# Designing a minibinder for RimI

The target is the ribosomal protein S18 acetylase RimI from Clostridium.

Target sequence: MIKKVETDVEIMKCQEIIRNSFITVADDFGLTIKNASTNPAFITYENLLKSIEKGMELYIKYENNEAVGCVGIQRSSSSKDIYYIERLAVLPEKRHRGVGKSLLDFALYKVNKREGKEISIGIIDENKVLKEWYIEYGFIEKETKIYEHLPFTVCLMIKKV

Starting binder sequence: MVRVISEDGDFVILEVEYNEDGEIFFYSMQVAKEQAEYYKKKFEKLIKKGTSAYILEIFFIRF

Structure prediction before any mutation:
Amino acid sequence: MIKKVETDVEIMKCQEIIRNSFITVADDFGLTIKNASTNPAFITYENLLKSIEKGMELYIKYENNEAVGCVGIQRSSSSKDIYYIERLAVLPEKRHRGVGKSLLDFALYKVNKREGKEISIGIIDENKVLKEWYIEYGFIEKETKIYEHLPFTVCLMIKKV
Amino acid sequence: MVRVISEDGDFVILEVEYNEDGEIFFYSMQVAKEQAEYYKKKFEKLIKKGTSAYILEIFFIRF
């Protein structure tokens, strides 16, 4: 079951899922609070709350009454046709069971209902396993960018809706 | 304009208000509390340079 996050308890559950999901990636790439404080591995309750207040819609997936993953969607401020997929996270112990695909399918459905034309994600460019997963789902690489505040190259990927 | 709008443990939430061609955009990001002034100055410089709203958006939504 996938539902919209509407309560503080559900925000806290999503915070835990996101931290647990992204800490494995942060460990793999040497990300710390000092060198990448913006990374979702260190996400706070306040960050999630403020994101929702500024228009991100957050959805949580339950399996057998257990919260196992989440996904956020946010319309681009600069283009009405583009939606960002944010905070797509699956508990490490629940990976390889189709939870991530289920959440992406749901996000794509929501964006389609709003007449969005494109979904976009950003990943660590050197994360080849994750990149291949997104390519297999139907994303393509659009561009790479280097930002002064990040210790990695960002790969921007898109998929037509 | 760049300001702290919230705190959570060792982190603060920065809000970036940006005016581009009469349209106002609001972005937020989480940074370590001891880095808040560094990021505030960094984003103030980006705004003064006329960095596009698209670039600022990508910078805050994902990274």

Every structure and outcome here is a computed prediction, not an experimental measurement.

## Design 1

Do D8W and Y39N weaken the starting binder? Yes, predicted binding is far weaker, and neither is kept.

Binder Asp8 hydrogen-bonds to the backbone of target Tyr45 and Glu46, while binder Tyr39 rests against target His149. The variant cannot be placed reliably. Bulky tryptophan probably cannot replace the carboxylate's bonds, though losing the tyrosine ring may also matter.

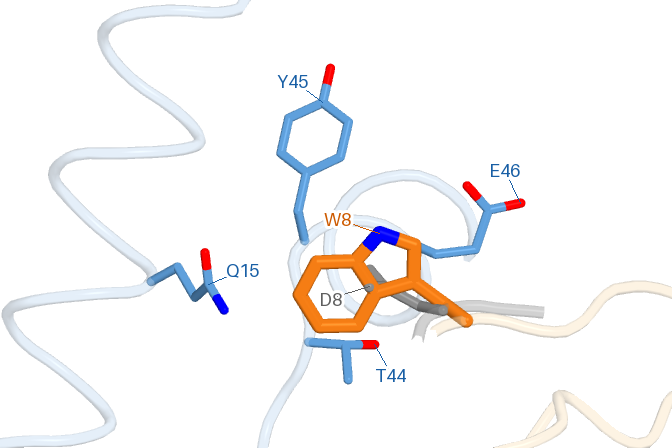
D8W near target Thr44, Tyr45 and Glu46, with the old side chain gray, the new one orange and target residues blue. Dashes in these pictures mark polar contacts in a single prediction; the discussion ignores those that don't recur across predictions.

## Design 2

Does binding rise after D8E, I61R and F63Y? Yes, it is predicted to rise, and this becomes the parent, the best design so far.

Binder Glu8 keeps aspartate's backbone bonds. In the binder's terminal loop, Ile61 has no steady partner, whereas Arg61 forms a salt bridge with target Glu86 and hydrogen-bonds to Ser120. Binder Tyr63 retains phenylalanine's packing and adds target Leu150, but loses its backbone hydrogen bonds. The new charge pair plausibly helps, although no substitution is tested alone.

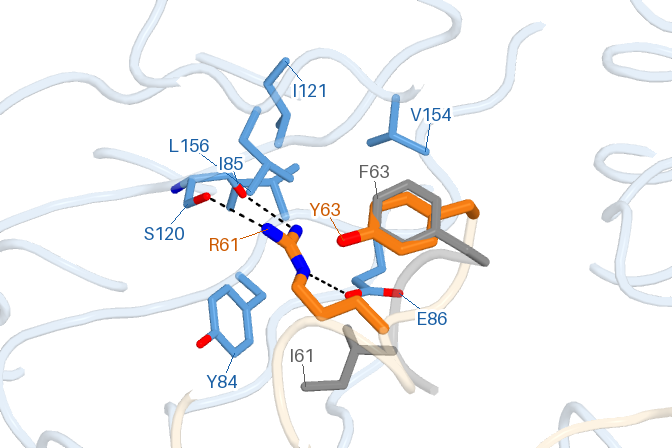
F63Y and I61R near target Tyr84, Glu86, Ser120, Val154 and Leu156.

## Design 3

Relative to the parent, is the F25V, F59M, Y63T variant tighter or looser? Looser, by prediction, so the parent stays.

Binder Val25 still meets target Ser77, but binder Met59 loses target His149. Binder Thr63 keeps only target Gly122, giving up Tyr147, Leu150, Val154 and Leu156. This largely hydrophobic patch appears to favor aromatic rings.

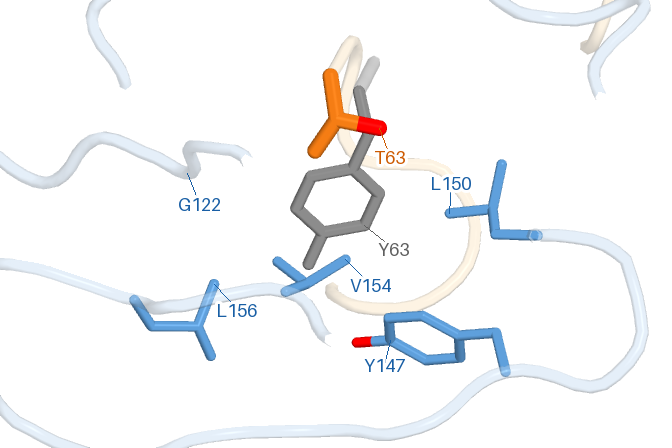
Y63T near target Gly122, Tyr147, Leu150, Val154 and Leu156.

## Design 4

Do S6A, Y54E and Y63F make a weaker binder? Yes, modelled binding is weaker, and they are dropped.

Each removes a binder hydroxyl. Position 6 loses its hydrogen bond to target Glu46, position 54 its bond to target Lys142, and position 63 its contact with target Leu150. Any of these losses could contribute.

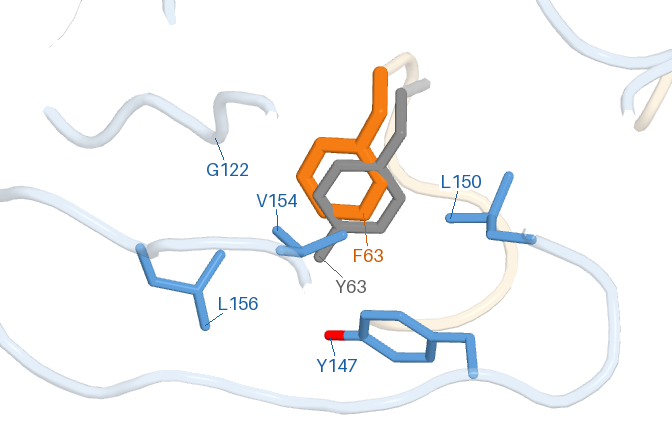
Y63F near target Tyr147, Leu150, Val154 and Leu156.

## Design 5

Does binding rise after I5Q and E8R? No, predicted binding falls sharply, and the parent stands.

Binder Ile5 lies against target Lys50, and binder Glu8 bonds to the backbone of target Tyr45 and Glu46. No dependable arrangement emerges for the variant. As with tryptophan, arginine at position 8 probably cannot accept those hydrogen bonds, though Gln5 may share the blame.

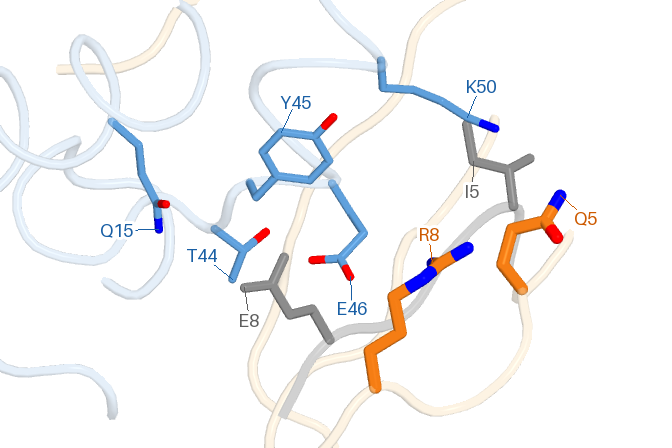
E8R and I5Q near target Thr44, Tyr45, Glu46 and Lys50.

## Design 6

Is the F25Y, Q35F variant tighter or looser than the parent? It is computed to be looser and is set aside.

Either ring at binder position 25 meets target Ser77. Binder Phe35 leans on target Lys34 but cannot make glutamine's hydrogen bond to that residue's backbone, a possible cost. Binder Arg62 also loses packing against target Glu86.

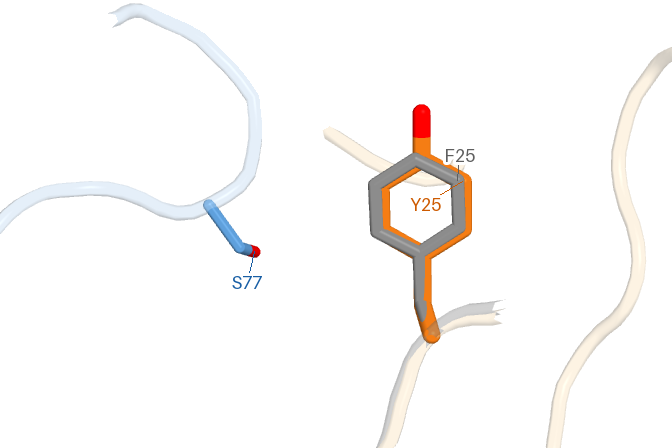
F25Y beside target Ser77.

## Design 7

Do I5Y, I13M and E15L weaken binding? Yes, greatly in the prediction, so none is retained.

In the parent, Ile5 and Ile13 touch target Lys50 and Asn47 respectively, and binder Glu15 pairs with target Lys54. Leucine cannot form that salt bridge, but the variant's placement is too uncertain to reveal a cause.

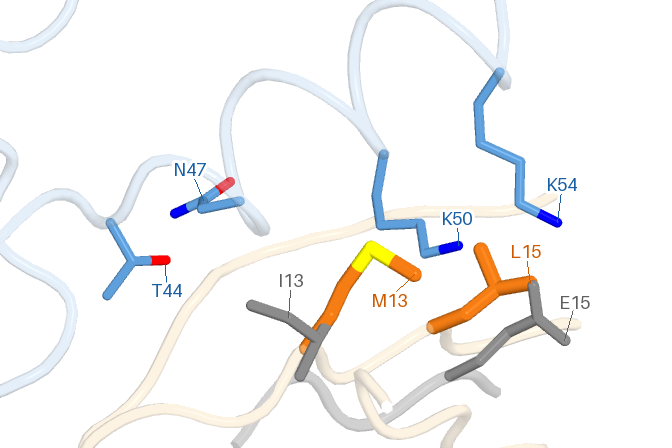
I13M and E15L, overlaid on the parent's pose, near target Asn47, Lys50 and Lys54.

## Design 8

Does binding rise after F26I, Y38D and I58P? No, predicted binding stays about flat, and the parent remains.

All three original residues only graze the target. Binder Ile26 now rests on target Lys54 and binder Pro58 on target Tyr147, while binder Asp38 has no lasting partner. Losses elsewhere, including binder Met29's packing, may offset the gains.

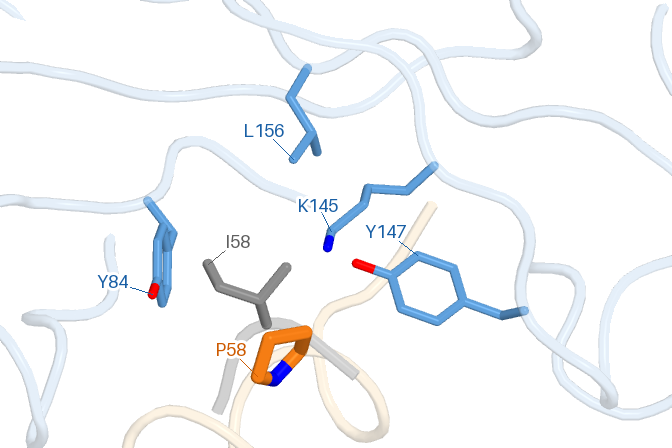
I58P near target Tyr84, Lys145, Tyr147 and Leu156.

## Design 9

Compared with the parent, is the E15R, M29E, Q35E variant tighter or looser? Far looser, by prediction, and it is discarded.

The binder has no reliable placement. In the parent's arrangement, Arg15 would face a like charge at target Lys54, and binder Glu29 would put a charge where methionine contacts target Thr38 and His149. Binder Gln35's bond to the target Lys34 backbone could also be lost.

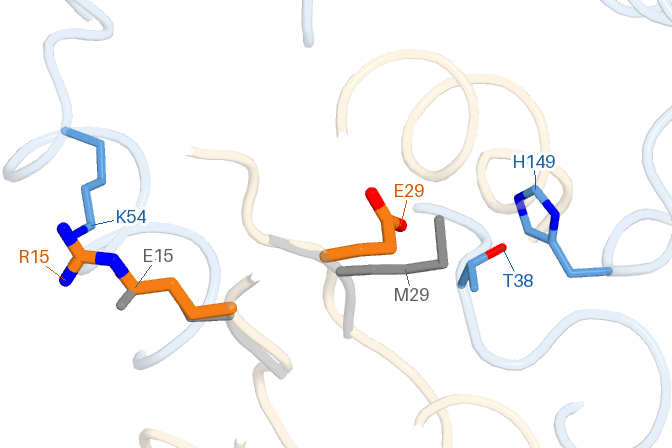
M29E and E15R, overlaid on the parent's pose, near target Thr38, Lys54 and His149.

## Design 10

Do F11I, E15P and R61E make a weaker binder? Yes, it is predicted to be much weaker, so the parent stays.

The modelled complex is uncertain, leaving several possible causes. Binder position 11 loses the ring that contacts target Ile33 and Phe42. Proline removes the salt bridge to target Lys54 and may distort the binder's strand. Binder Glu61 could repel target Glu86.

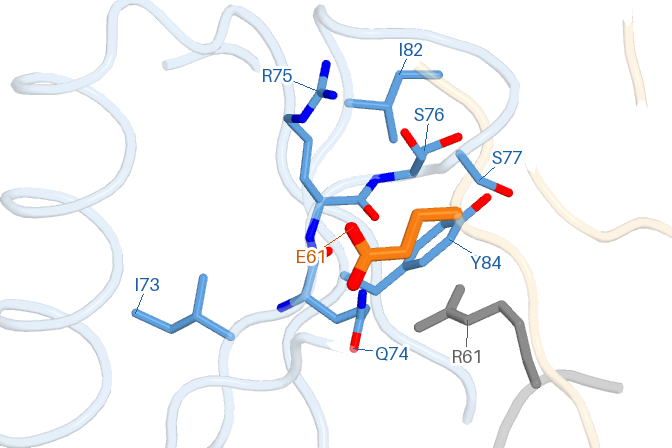
R61E, overlaid on the parent's pose, with target Arg75, Ser76 and Tyr84.

## Design 11

Does binding rise after A32L, I58N and R62W? Yes, computed binding rises, and all three enter the parent.

Binder Leu32 exchanges a backbone bond to target Ser37 for hydrophobic contact with Ile33. Binder Asn58 bonds through its backbone to target Tyr147. Binder Trp62 gives up arginine's salt bridge with target Glu86 but settles against Pro40, Asn47 and Arg87. Removing a positive charge beside target Arg87 may help, though the contributions cannot be separated.

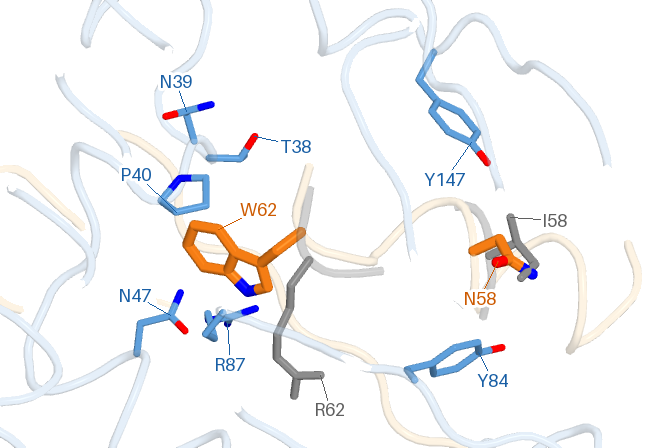
R62W and I58N near target Pro40, Asn47, Arg87 and Tyr147.

## Design 12

Is the E7K, F26S, Q30E variant tighter or looser than this parent? Much looser in the model, and it is not kept.

Binder positions 7 and 26 make little contact before or after. Binder Gln30, however, bonds to the backbone of target Ser37, Phe42 and Thr44, and glutamate loses most of that network. A likely reason is that an amide can donate hydrogen bonds to backbone carbonyls, whereas a carboxylate cannot.

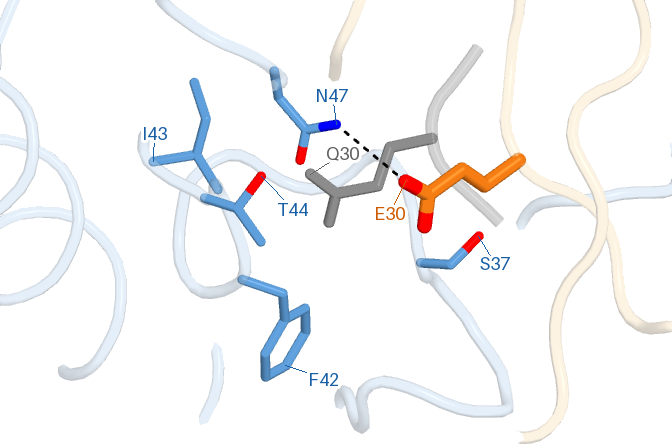
Q30E near target Ser37, Phe42, Thr44 and Asn47.

## Design 13

Do E7H, Q30Y and E57L weaken binding? Yes, predicted binding is far weaker, leaving the parent unchanged.

No trustworthy placement is found. Binder Glu7 is peripheral, but tyrosine probably fits poorly into binder Gln30's network. Leucine also cannot reproduce binder Glu57's hydrogen bonds to target Ser76, Ser77, Ser78 and Tyr84.

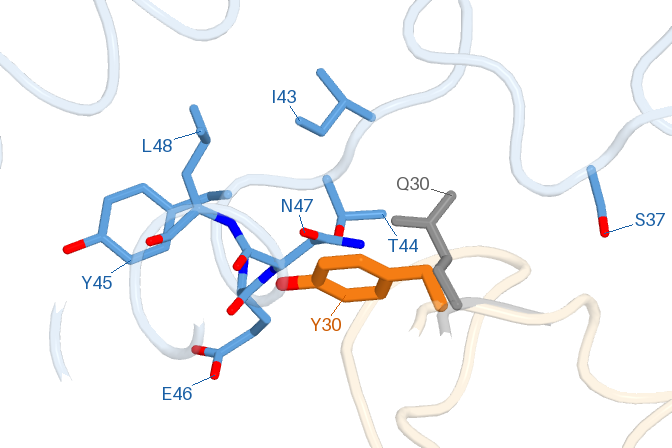
Q30Y, overlaid on the parent's pose, near target Ser37, Thr44 and Asn47.

## Design 14

Does binding rise after F26S and Y39F? No, it is predicted to stay roughly level, and neither is adopted.

Binder Phe39 meets target His149 as tyrosine does, suggesting that the hydroxyl is dispensable. Binder Ser26 gains a hydrogen bond to target Lys54 where phenylalanine has no steady contact, without evident net benefit.

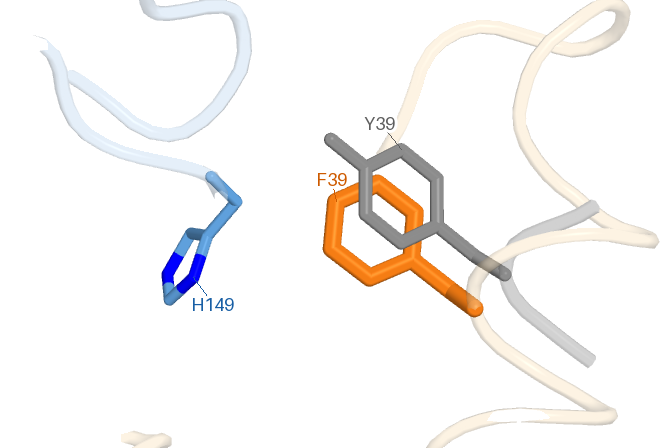
Y39F beside target His149.

## Design 15

Relative to the parent, is the Y54L, F59H, R61L variant tighter or looser? Looser, as computed, so it is dropped.

Binder Leu54 loses tyrosine's hydrogen bond, made to target Glu143 in this parent. Binder His59 keeps target Tyr147 but loses His149. Binder Leu61 still touches target Tyr84 without bonding to Glu86 or Ser120. The remaining packing seems unable to compensate.

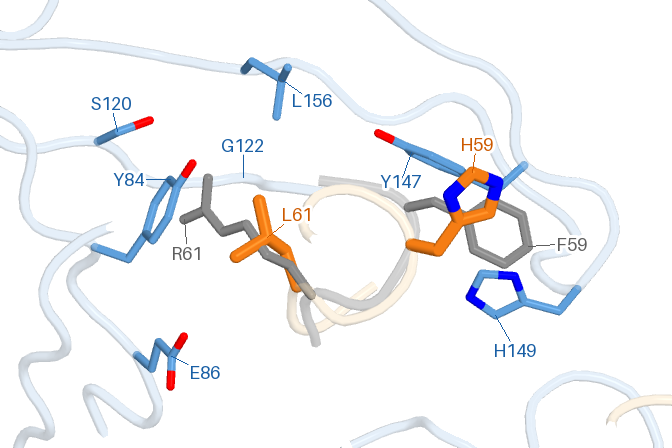
R61L and F59H near target Tyr84, Glu86, Ser120, Tyr147 and His149.

## Design 16

Do S28V and W62G make a weaker binder? No, predicted binding is in fact stronger, and both are kept.

Binder Ser28 only brushes target Lys54, whereas valine, well suited to a strand, sits against target Lys50 and Ser51. Binder Gly62 gives up tryptophan's packing, so that large ring appears unnecessary. The gain could come from valine, a more flexible loop, or both.

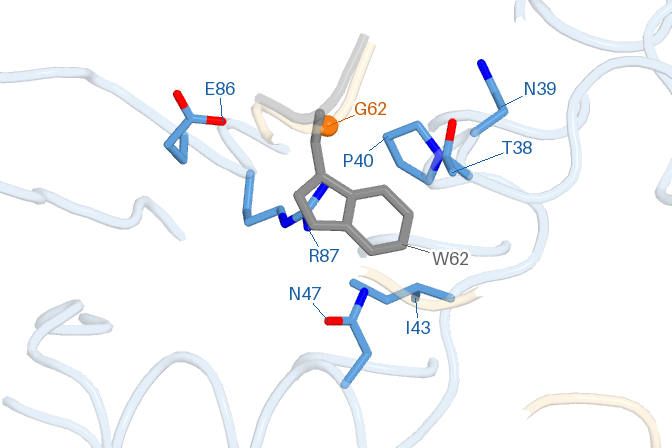
W62G near target Pro40, Asn47, Glu86 and Arg87.

## What RimI wants from a binder

Design 16 is the best overall and is predicted to bind far better than the start. It carries D8E, S28V, A32L, I58N, I61R, R62G and F63Y.

Final sequence: MVRVISEEGDFVILEVEYNEDGEIFFYVMQVLKEQAEYYKKKFEKLIKKGTSAYILENFFRGY

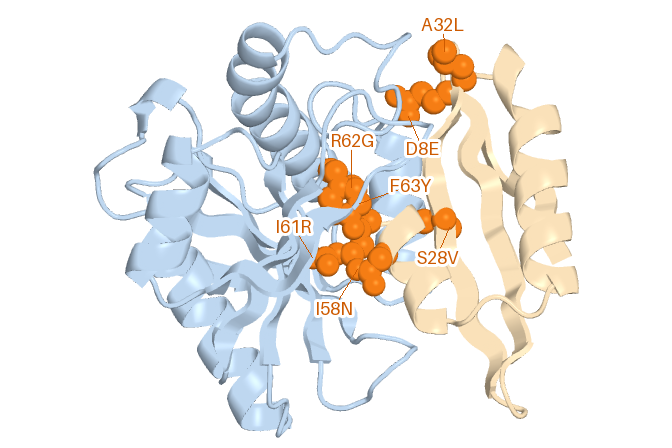
The final complex, with the target pale blue, the binder pale orange and side chains that differ from the start as orange spheres.

Because substitutions always come in groups, individual preferences are inferences. The predictions favor a binder with well-matched polar anchors: an acid at position 8 and glutamine at 30 for the target's backbone, glutamate at 57 for its serine loop, glutamate at 15 opposite its Lys54, and arginine at 61 opposite its Glu86.

Around these, they favor aromatic rings at binder positions 11, 39, 59 and 63, with the last covering the target's patch around Tyr147, Val154 and Leu156. Aliphatic side chains suit binder positions 5, 13, 28 and 32, while 26, 58 and 62 tolerate variety.

The predictions disfavor designs that reverse the anchors' charges, replace hydrogen-bonding groups with hydrophobic bulk, or swap the ring at position 63 for a small side chain.